Mutating a nanobody against Echinococcus granulosus heat shock cognate protein

The target is heat shock cognate protein from Echinococcus granulosus.

Target sequence: MRNSIAIANDKGRLTEEEIEQIVNAAEKFKQADKKQKSRIEARIVLENCIFSIRRKMKEGEMKQKASEEATKDILTMCETTWKWINTDEDATKEDYDLKRTNLETLVSFLVATQNPHS

Starting nanobody, numbered sequentially along the chain: QVQLVESGGGLVQAGGSLRLSCAASGSIFSILRAGWYRQAPGKQRELVATIGLAGSTNYADSVKGRFTISRDNAKNTVYLQMNSLKPEDTAVYYCRHLIINRGTVGDYWGQGTQVTVSS

This is the structural model for those sequences.
Amino acid sequence: MRNSIAIANDKGRLTEEEIEQIVNAAEKFKQADKKQKSRIEARIVLENCIFSIRRKMKEGEMKQKASEEATKDILTMCETTWKWINTDEDATKEDYDLKRTNLETLVSFLVATQNPHS
Amino acid sequence: QVQLVESGGGLVQAGGSLRLSCAASGSIFSILRAGWYRQAPGKQRELVATIGLAGSTNYADSVKGRFTISRDNAKNTVYLQMNSLKPEDTAVYYCRHLIINRGTVGDYWGQGTQVTVSS
Repeated sequence: MRNSIAIANDKGRLTEEEIEQIVNAAEKFKQADKKQKSRIEARIVLENCIFSIRRKMKEGEMKQKASEEATKDILTMCETTWKWINTDEDATKEDYDLKRTNLETLVSFLVATQNPHS
Repeated sequence: QVQLVESGGGLVQAGGSLRLSCAASGSIFSILRAGWYRQAPGKQRELVATIGLAGSTNYADSVKGRFTISRDNAKNTVYLQMNSLKPEDTAVYYCRHLIINRGTVGDYWGQGTQVTVSS
């Protein structure tokens, strides 16, 4: 920001083509930065989802709502998902969102049913 | 698309052993519950064994102590170790799994594998 703005303001001698190239490059960096921010935010959302689930499964209130088998299954999947977050270096926002959706669906299903045949 | 493929069936003498495998193909998030069922000619399909995601098992009384269900999550494969086989165990064995993928829980069946126990 600082150096690019100073160069453009101080030098008035840049060609129109050079100015357009600088603007295009800045826009590309801005889009890449926005994408990385969204990725990081999606990761944090998934991590917080895992922490929330772990907390709810261990407190007495949620213990009464979920069977012991459901609780063990949910916590196992939380651990597996946590390991995936910390080992997959190429995950995208979409990857994090899909993991969160699958984990939430798993929790809802196991808490609601524990149905061995459906 | 998810498919379940059984293998390991065959003909065995009474008292023998077989190991059935059920491999889940395709991209999945998790097998929530895995199970084996069997159907003898002229009889209703019956539950043999189930295993949960964290490893909790349940067995039909007729197979307790003889059969063992297990799972390998890295390979998305579920096994049924069948020991001390009896002629009464003769049946087509099917795997059935509840699988989560893409935000949806699906109920999947394999095509079945024949187990024949001769006296």

All structures and binding effects here are inferred by computation, not measured.

In the first trial, swapping Phe29Lys/Leu53Asn/Val105Leu into the starting design is predicted to impair binding severely. Originally, the binder's Phe29 (CDR1) rests on target Met77, Lys99, Asn102 and Leu103, its Leu53 (CDR2) on Asp73, Thr76 and Met77, and its Val105 (CDR3) on Phe109. The variant has no reliable pose. Putting polar groups on partly greasy surfaces is a plausible cause, but the mutations can't be separated.

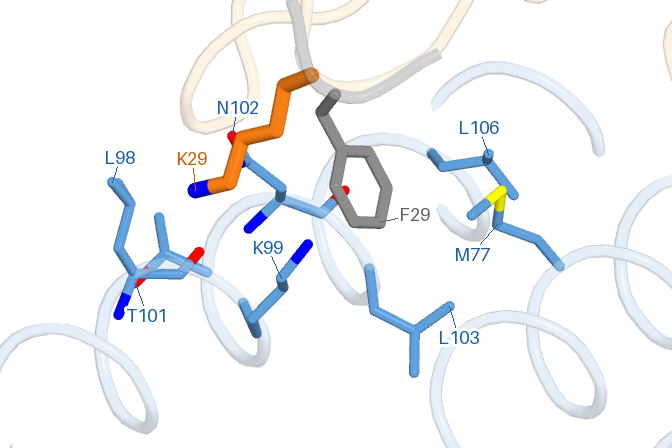
Phe29Lys laid onto the earlier pose near target Met77, Lys99, Asn102 and Leu103, with the old side chain gray, the new one orange and target residues blue. These views use one predicted model apiece and draw its polar contacts as dashes; only those that persist from model to model count as bonds in the text.

Val105Pro makes the nanobody a much poorer binder in the prediction. Proline keeps valine's contact with target Phe109 and adds Thr105, while the binder's Arg33 gains a salt bridge to Asp73. Those contacts don't explain the drop; proline may constrain the CDR3 backbone unfavorably.

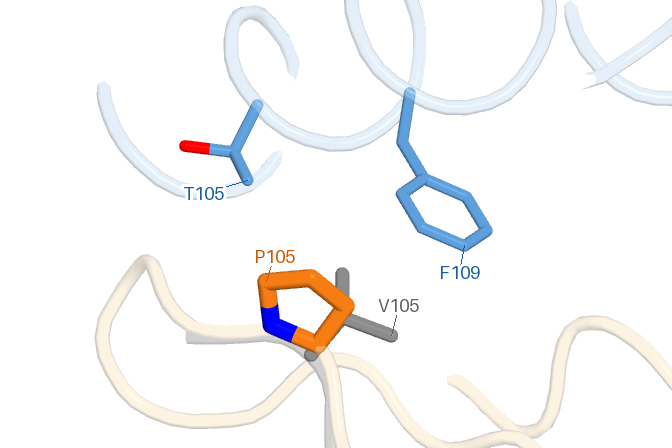
Val105Pro beside target Thr105 and Phe109.

With Gly52Gln/Gly103Asp/Asp107Gly, predicted affinity falls far below that of the starting design. Beforehand, the binder's Gly52 in CDR2 only grazes target Asp73. In CDR3, Gly103 hydrogen-bonds through its backbone to target Asn102 and Thr105, and Asp107 makes no lasting contact. No dependable pose remains. I suspect a side chain at 103 crowds that close approach, though nothing isolates it.

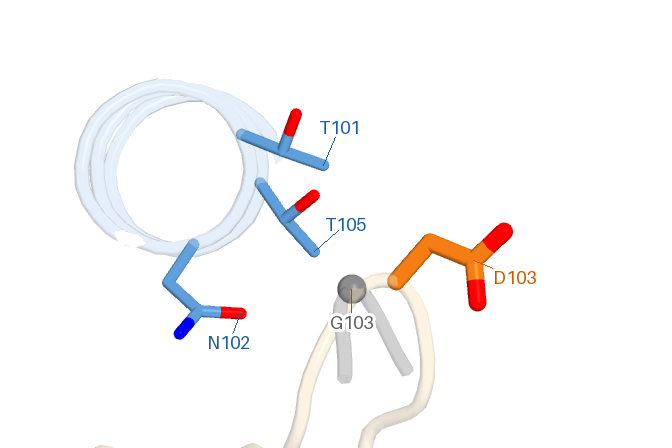
Gly103Asp with target Thr101, Asn102 and Thr105.

Introducing Leu32Met/Ala54Phe/Leu98Ile is expected to weaken binding drastically. The binder's Leu32 (CDR1) normally lies against target Leu106 and Phe109, and its Leu98 (CDR3) against Phe109. Its Ala54 (CDR2) nestles against Lys72 and Asp73, with a backbone hydrogen bond to the latter. The variant can't be placed with confidence. All the replacements are hydrophobic, so shape is the likelier problem, perhaps the ring at 54.

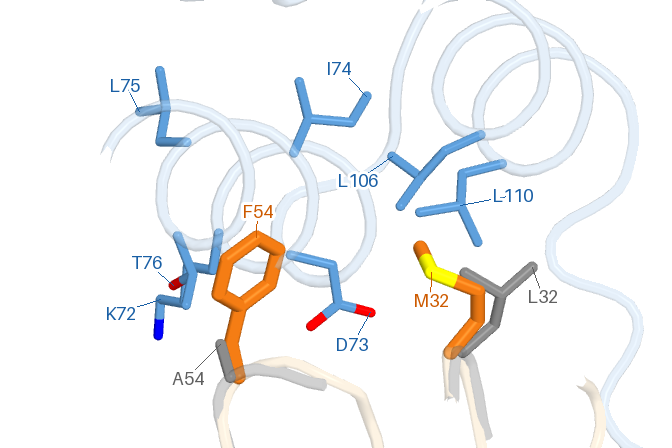
Ala54Phe and Leu32Met laid onto the earlier pose, near target Lys72, Asp73, Leu106 and Leu110.

Asn101Gln leaves the nanobody binding about as well as before in the model. This CDR3 residue only brushes target Asn102 with either amide, so the extra length has little to act on. The mutation is not kept.

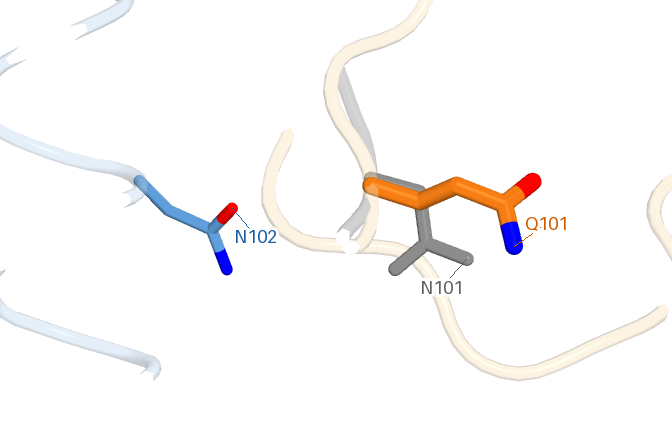
Asn101Gln next to target Asn102.

For Arg96Tyr, computed affinity is lower than in the starting design. Neither side chain, at the base of the binder's CDR3, touches the target consistently, so contacts offer no explanation. Arginine may support the loop or supply useful charge.

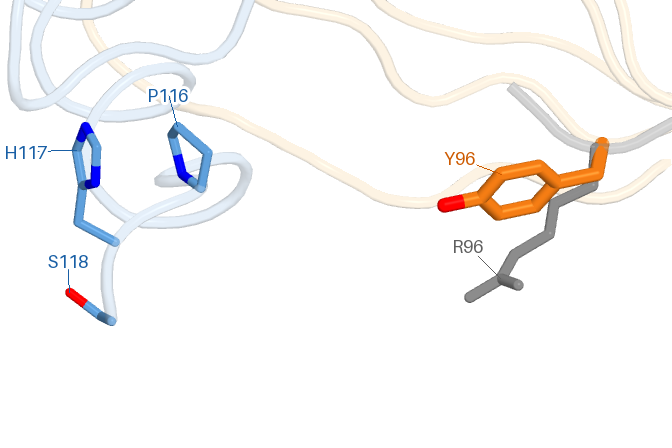
Arg96Tyr with target Pro116, His117 and Ser118.

Swapped into the starting design, Leu32Val is predicted to boost binding. Valine keeps this CDR1 position on target Leu106 and Phe109 and adds Leu110, while the binder's Leu53 now reaches Leu106. A shorter hydrophobic side chain probably lets the neighboring loops settle more snugly on this nonpolar helix face. This becomes the best design so far.

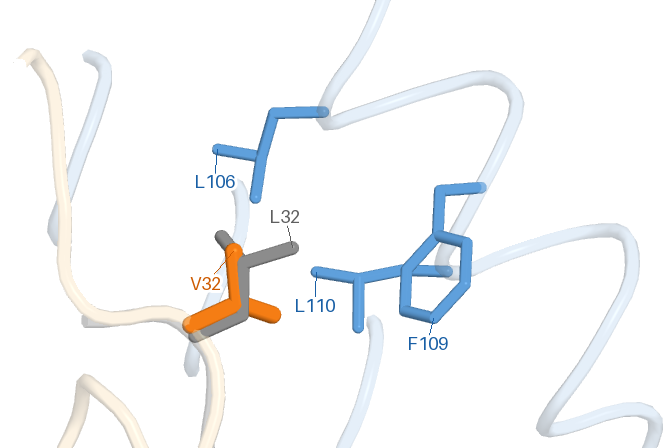
Leu32Val against target Leu106, Phe109 and Leu110.

Adding Phe29Tyr/Arg33Gln/Ser56Arg gives a nanobody expected to bind worse than the best design so far. In CDR1, Tyr29 retains phenylalanine's contacts, but Gln33 gives up arginine's salt bridge to target Glu69. In CDR2, Arg56 forms its own salt bridge to Glu69, which serine merely touched. The binder's Leu53 also loses its backbone hydrogen bond to Asp73 and its contact with Leu106. Relocating the charge apparently doesn't compensate, though no single mutation can be blamed.

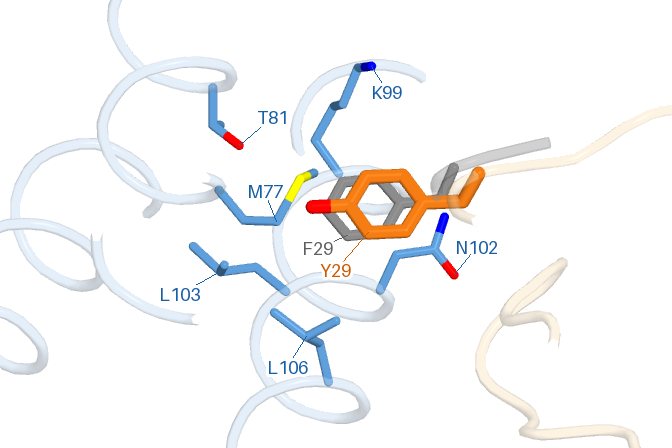
Phe29Tyr among target Met77, Lys99, Asn102 and Leu103.

Modelled affinity drops sharply with Leu53Lys. Leucine links CDR2 to target Asp73, Met77 and Leu106, whereas lysine touches Met77 and Thr80 in a shifted pose. The binder's Val32 comes off Phe109 and Leu110, and its Phe29 off Leu103. Even with acidic Asp73 nearby, this spot seems to need a hydrophobic side chain.

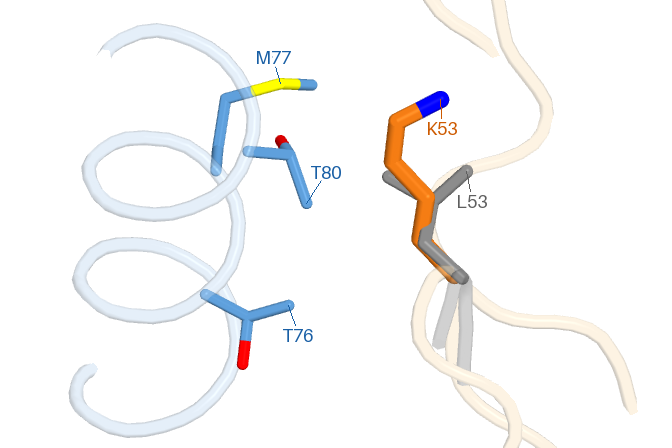
Leu53Lys with the old binder laid onto the new pose, near target Thr76, Met77 and Thr80.

Placed in the best design so far, Gly52Arg strengthens predicted binding. Glycine hardly reaches target Asp73, but arginine lies along both Glu69 and Asp73 and forms salt bridges with them. These acids are a helical turn apart, well spaced for one guanidinium group. That seems to outweigh losing the binder's Leu53 backbone bond to Asp73 and its Ser56 packing on Glu69. Gly52Arg is carried forward with Leu32Val.

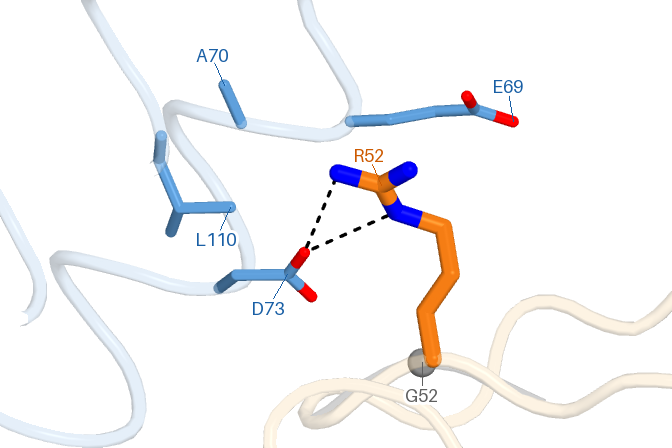
Gly52Arg with target Glu69 and Asp73.

With Arg102Gly, the nanobody is computed to bind essentially no differently. This CDR3 position hydrogen-bonds to target Asn102 through its backbone, which glycine does too, so the side chain looks dispensable. The best design so far stays unchanged.

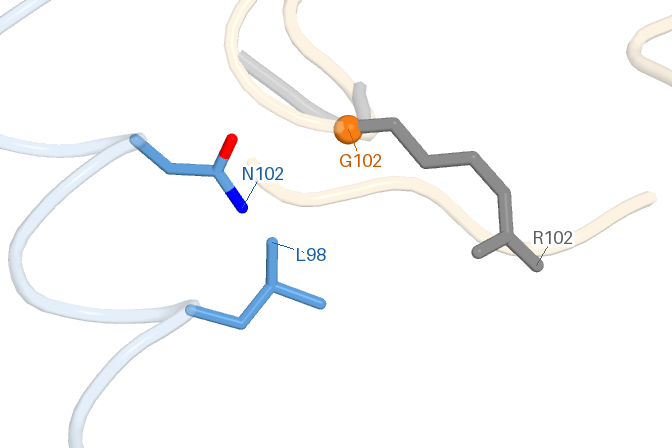
Arg102Gly near target Leu98 and Asn102.

Ala54Leu leaves predicted affinity greatly diminished. Alanine's packing on target Lys72 and Asp73 and its backbone hydrogen bond disappear, and leucine meets Thr76 and Glu79 instead. The binder's Arg52 and Leu53 also stop packing on Asp73. There seems to be too little room here, so the added bulk dislodges CDR2.

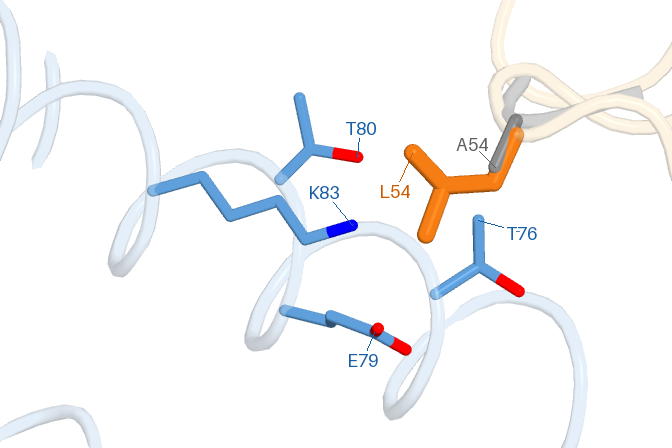
Ala54Leu with the old binder laid onto the new pose, near target Thr76, Glu79 and Thr80.

Swapping in Ile100Arg is expected to damage binding badly. Isoleucine seats CDR3 on target Asn102, Thr105 and Leu106, and with arginine no convincing pose emerges. A long, charged side chain is probably a poor match for this snug, uncharged site.

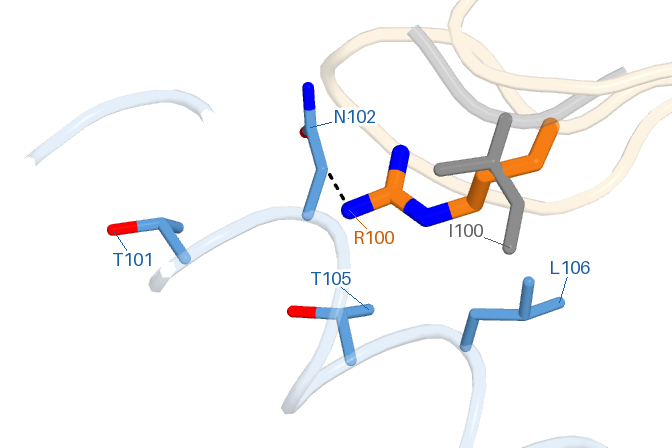
Ile100Arg with target Asn102, Thr105 and Leu106.

Arg102Thr gives a nanobody predicted to bind much like the best design so far. Threonine loses the backbone hydrogen bond to target Asn102 and only skims that residue and Leu98. Even the bond at this CDR3 position appears to matter little. The mutation is not adopted.

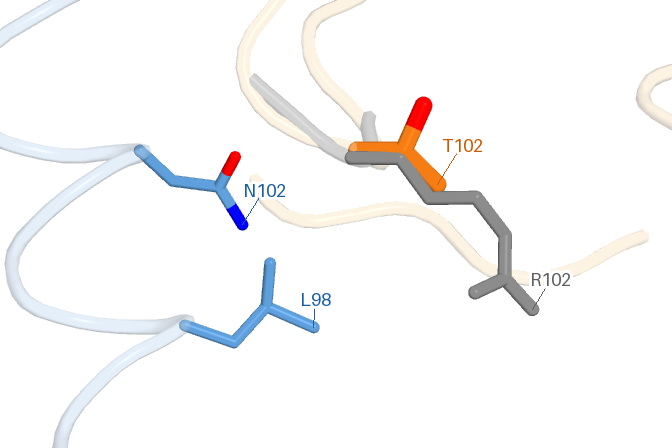
Arg102Thr near target Leu98 and Asn102.

Modelled affinity is roughly retained with Ser56Thr. In the current design, this CDR2 serine hydrogen-bonds to target Glu69, while threonine makes no persistent contact. The bond may be redundant with the binder's Arg52 already holding that acid. Serine stays.

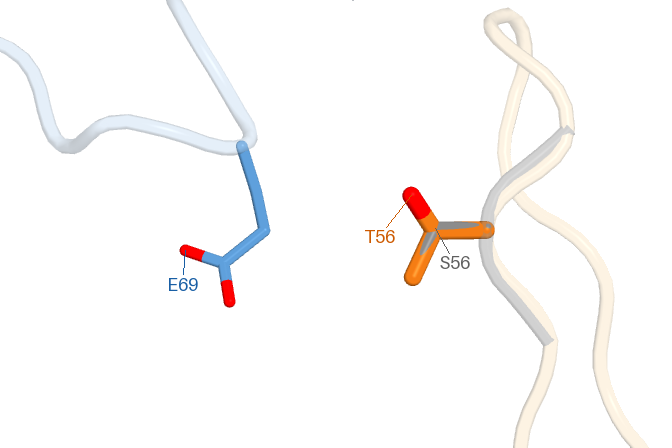
Ser56Thr beside target Glu69.

Put into the best design so far, Ala54Val/Leu98Phe/Ile100Tyr is predicted to impair binding heavily. Each mutation enlarges a binder residue that already fits against the target: Ala54 on Lys72 and Asp73, Leu98 on Phe109, and Ile100 on Asn102, Thr105 and Leu106. No trustworthy pose results. Crowding would agree with Ala54Leu, but the individual effects are unknown.

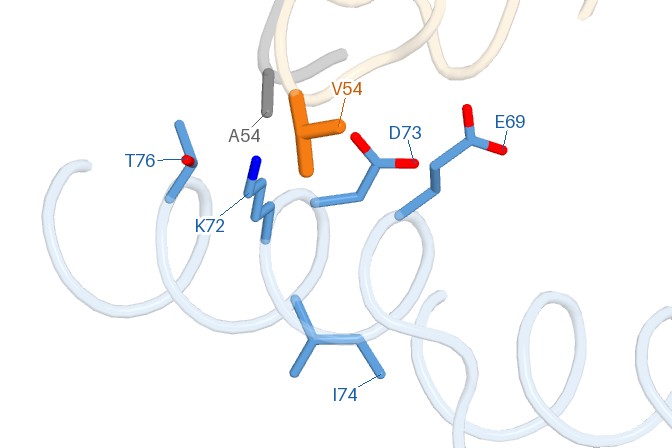
Ala54Val laid onto the earlier pose, near target Lys72, Asp73 and Thr76.

Ser30Ile/Asn101Ala/Arg102Gly makes the nanobody bind better in the prediction. In CDR1, Ser30 scarcely touches target Met77, whereas Ile30 packs against Met77, Asn102 and Leu106. The loop's contacts rearrange: the binder's Ile28 picks up target Asp95, Leu98 and Lys99, while its Phe29 leaves Met77, Lys99 and Asn102. In CDR3, Ala101 and Gly102 make only glancing contact, and the backbone bond from 102 is gone. Arg102Gly alone was neutral, so the new hydrophobic packing of Ile30 is the likeliest cause, though no variant isolates it. All three mutations are kept.

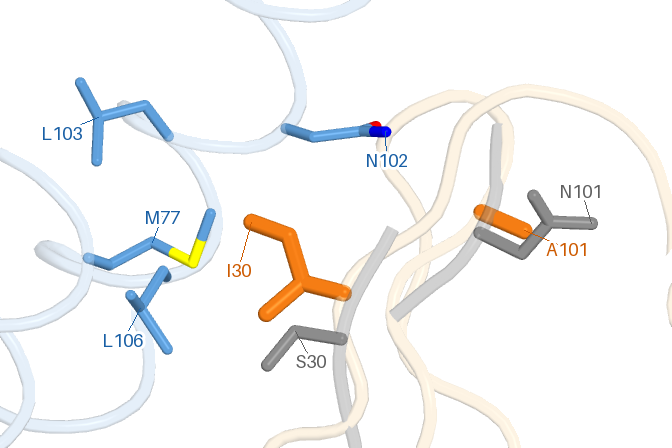
Ser30Ile and Asn101Ala with target Met77, Asn102, Leu103 and Leu106.

With Ile100Leu, computed affinity falls below that of the best design so far. Leucine keeps this CDR3 position on target Asn102 and Leu106 but misses Thr105. The binder's Ile28 also loses Asp95, Leu98 and Lys99, although its Phe29 regains Met77 and Asn102 and its Val32 regains Phe109. These side chains are isomers, so the site appears to prefer isoleucine's branching close to the backbone.

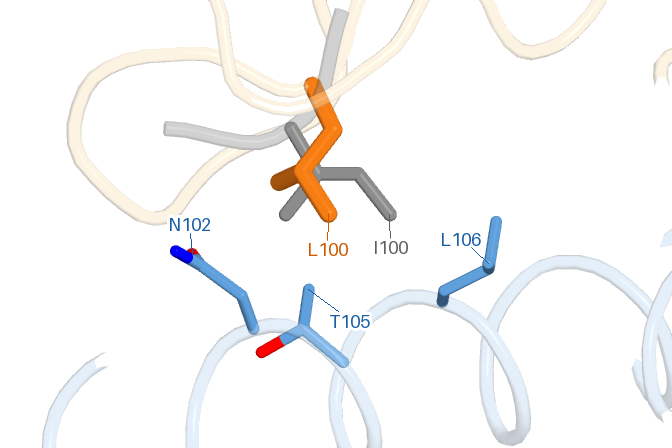
Ile100Leu against target Asn102, Thr105 and Leu106.

The best design overall is therefore Ser30Ile/Leu32Val/Gly52Arg/Asn101Ala/Arg102Gly, which has a confidently modelled interface and is predicted to bind far better than the start.

Final sequence: QVQLVESGGGLVQAGGSLRLSCAASGSIFIIVRAGWYRQAPGKQRELVATIRLAGSTNYADSVKGRFTISRDNAKNTVYLQMNSLKPEDTAVYYCRHLIIAGGTVGDYWGQGTQVTVSS

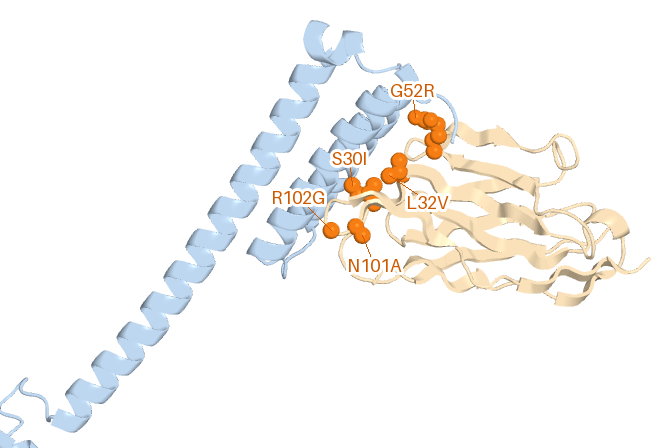
The whole final complex, with the target pale blue, the binder pale orange and side chains that differ from the start as orange spheres.

For this target, the predictions favor closely fitted aliphatic side chains on the helical surface around Met77, Leu106 and Phe109. The binder's Ile30, Val32, Leu53 and Ile100 converge on Leu106, and its Leu98 and Val105 cover Phe109. Its Ile28 extends the interface toward Asp95 and Lys99. Shape counts, with valine preferred to leucine at 32 and isoleucine to leucine at 100.

The target's acidic Glu69 and Asp73 favor an arginine at binder position 52, with a small alanine at 54 keeping the backbone close to Asp73. Gly103, whose backbone bonds to target Asn102 and Thr105, is probably worth preserving, while binder positions 56, 101 and 102 tolerate the substitutions tested singly. The predictions argue against positive charge at 53 or 100, bulk at 54, proline at 105 and tyrosine in place of Arg96.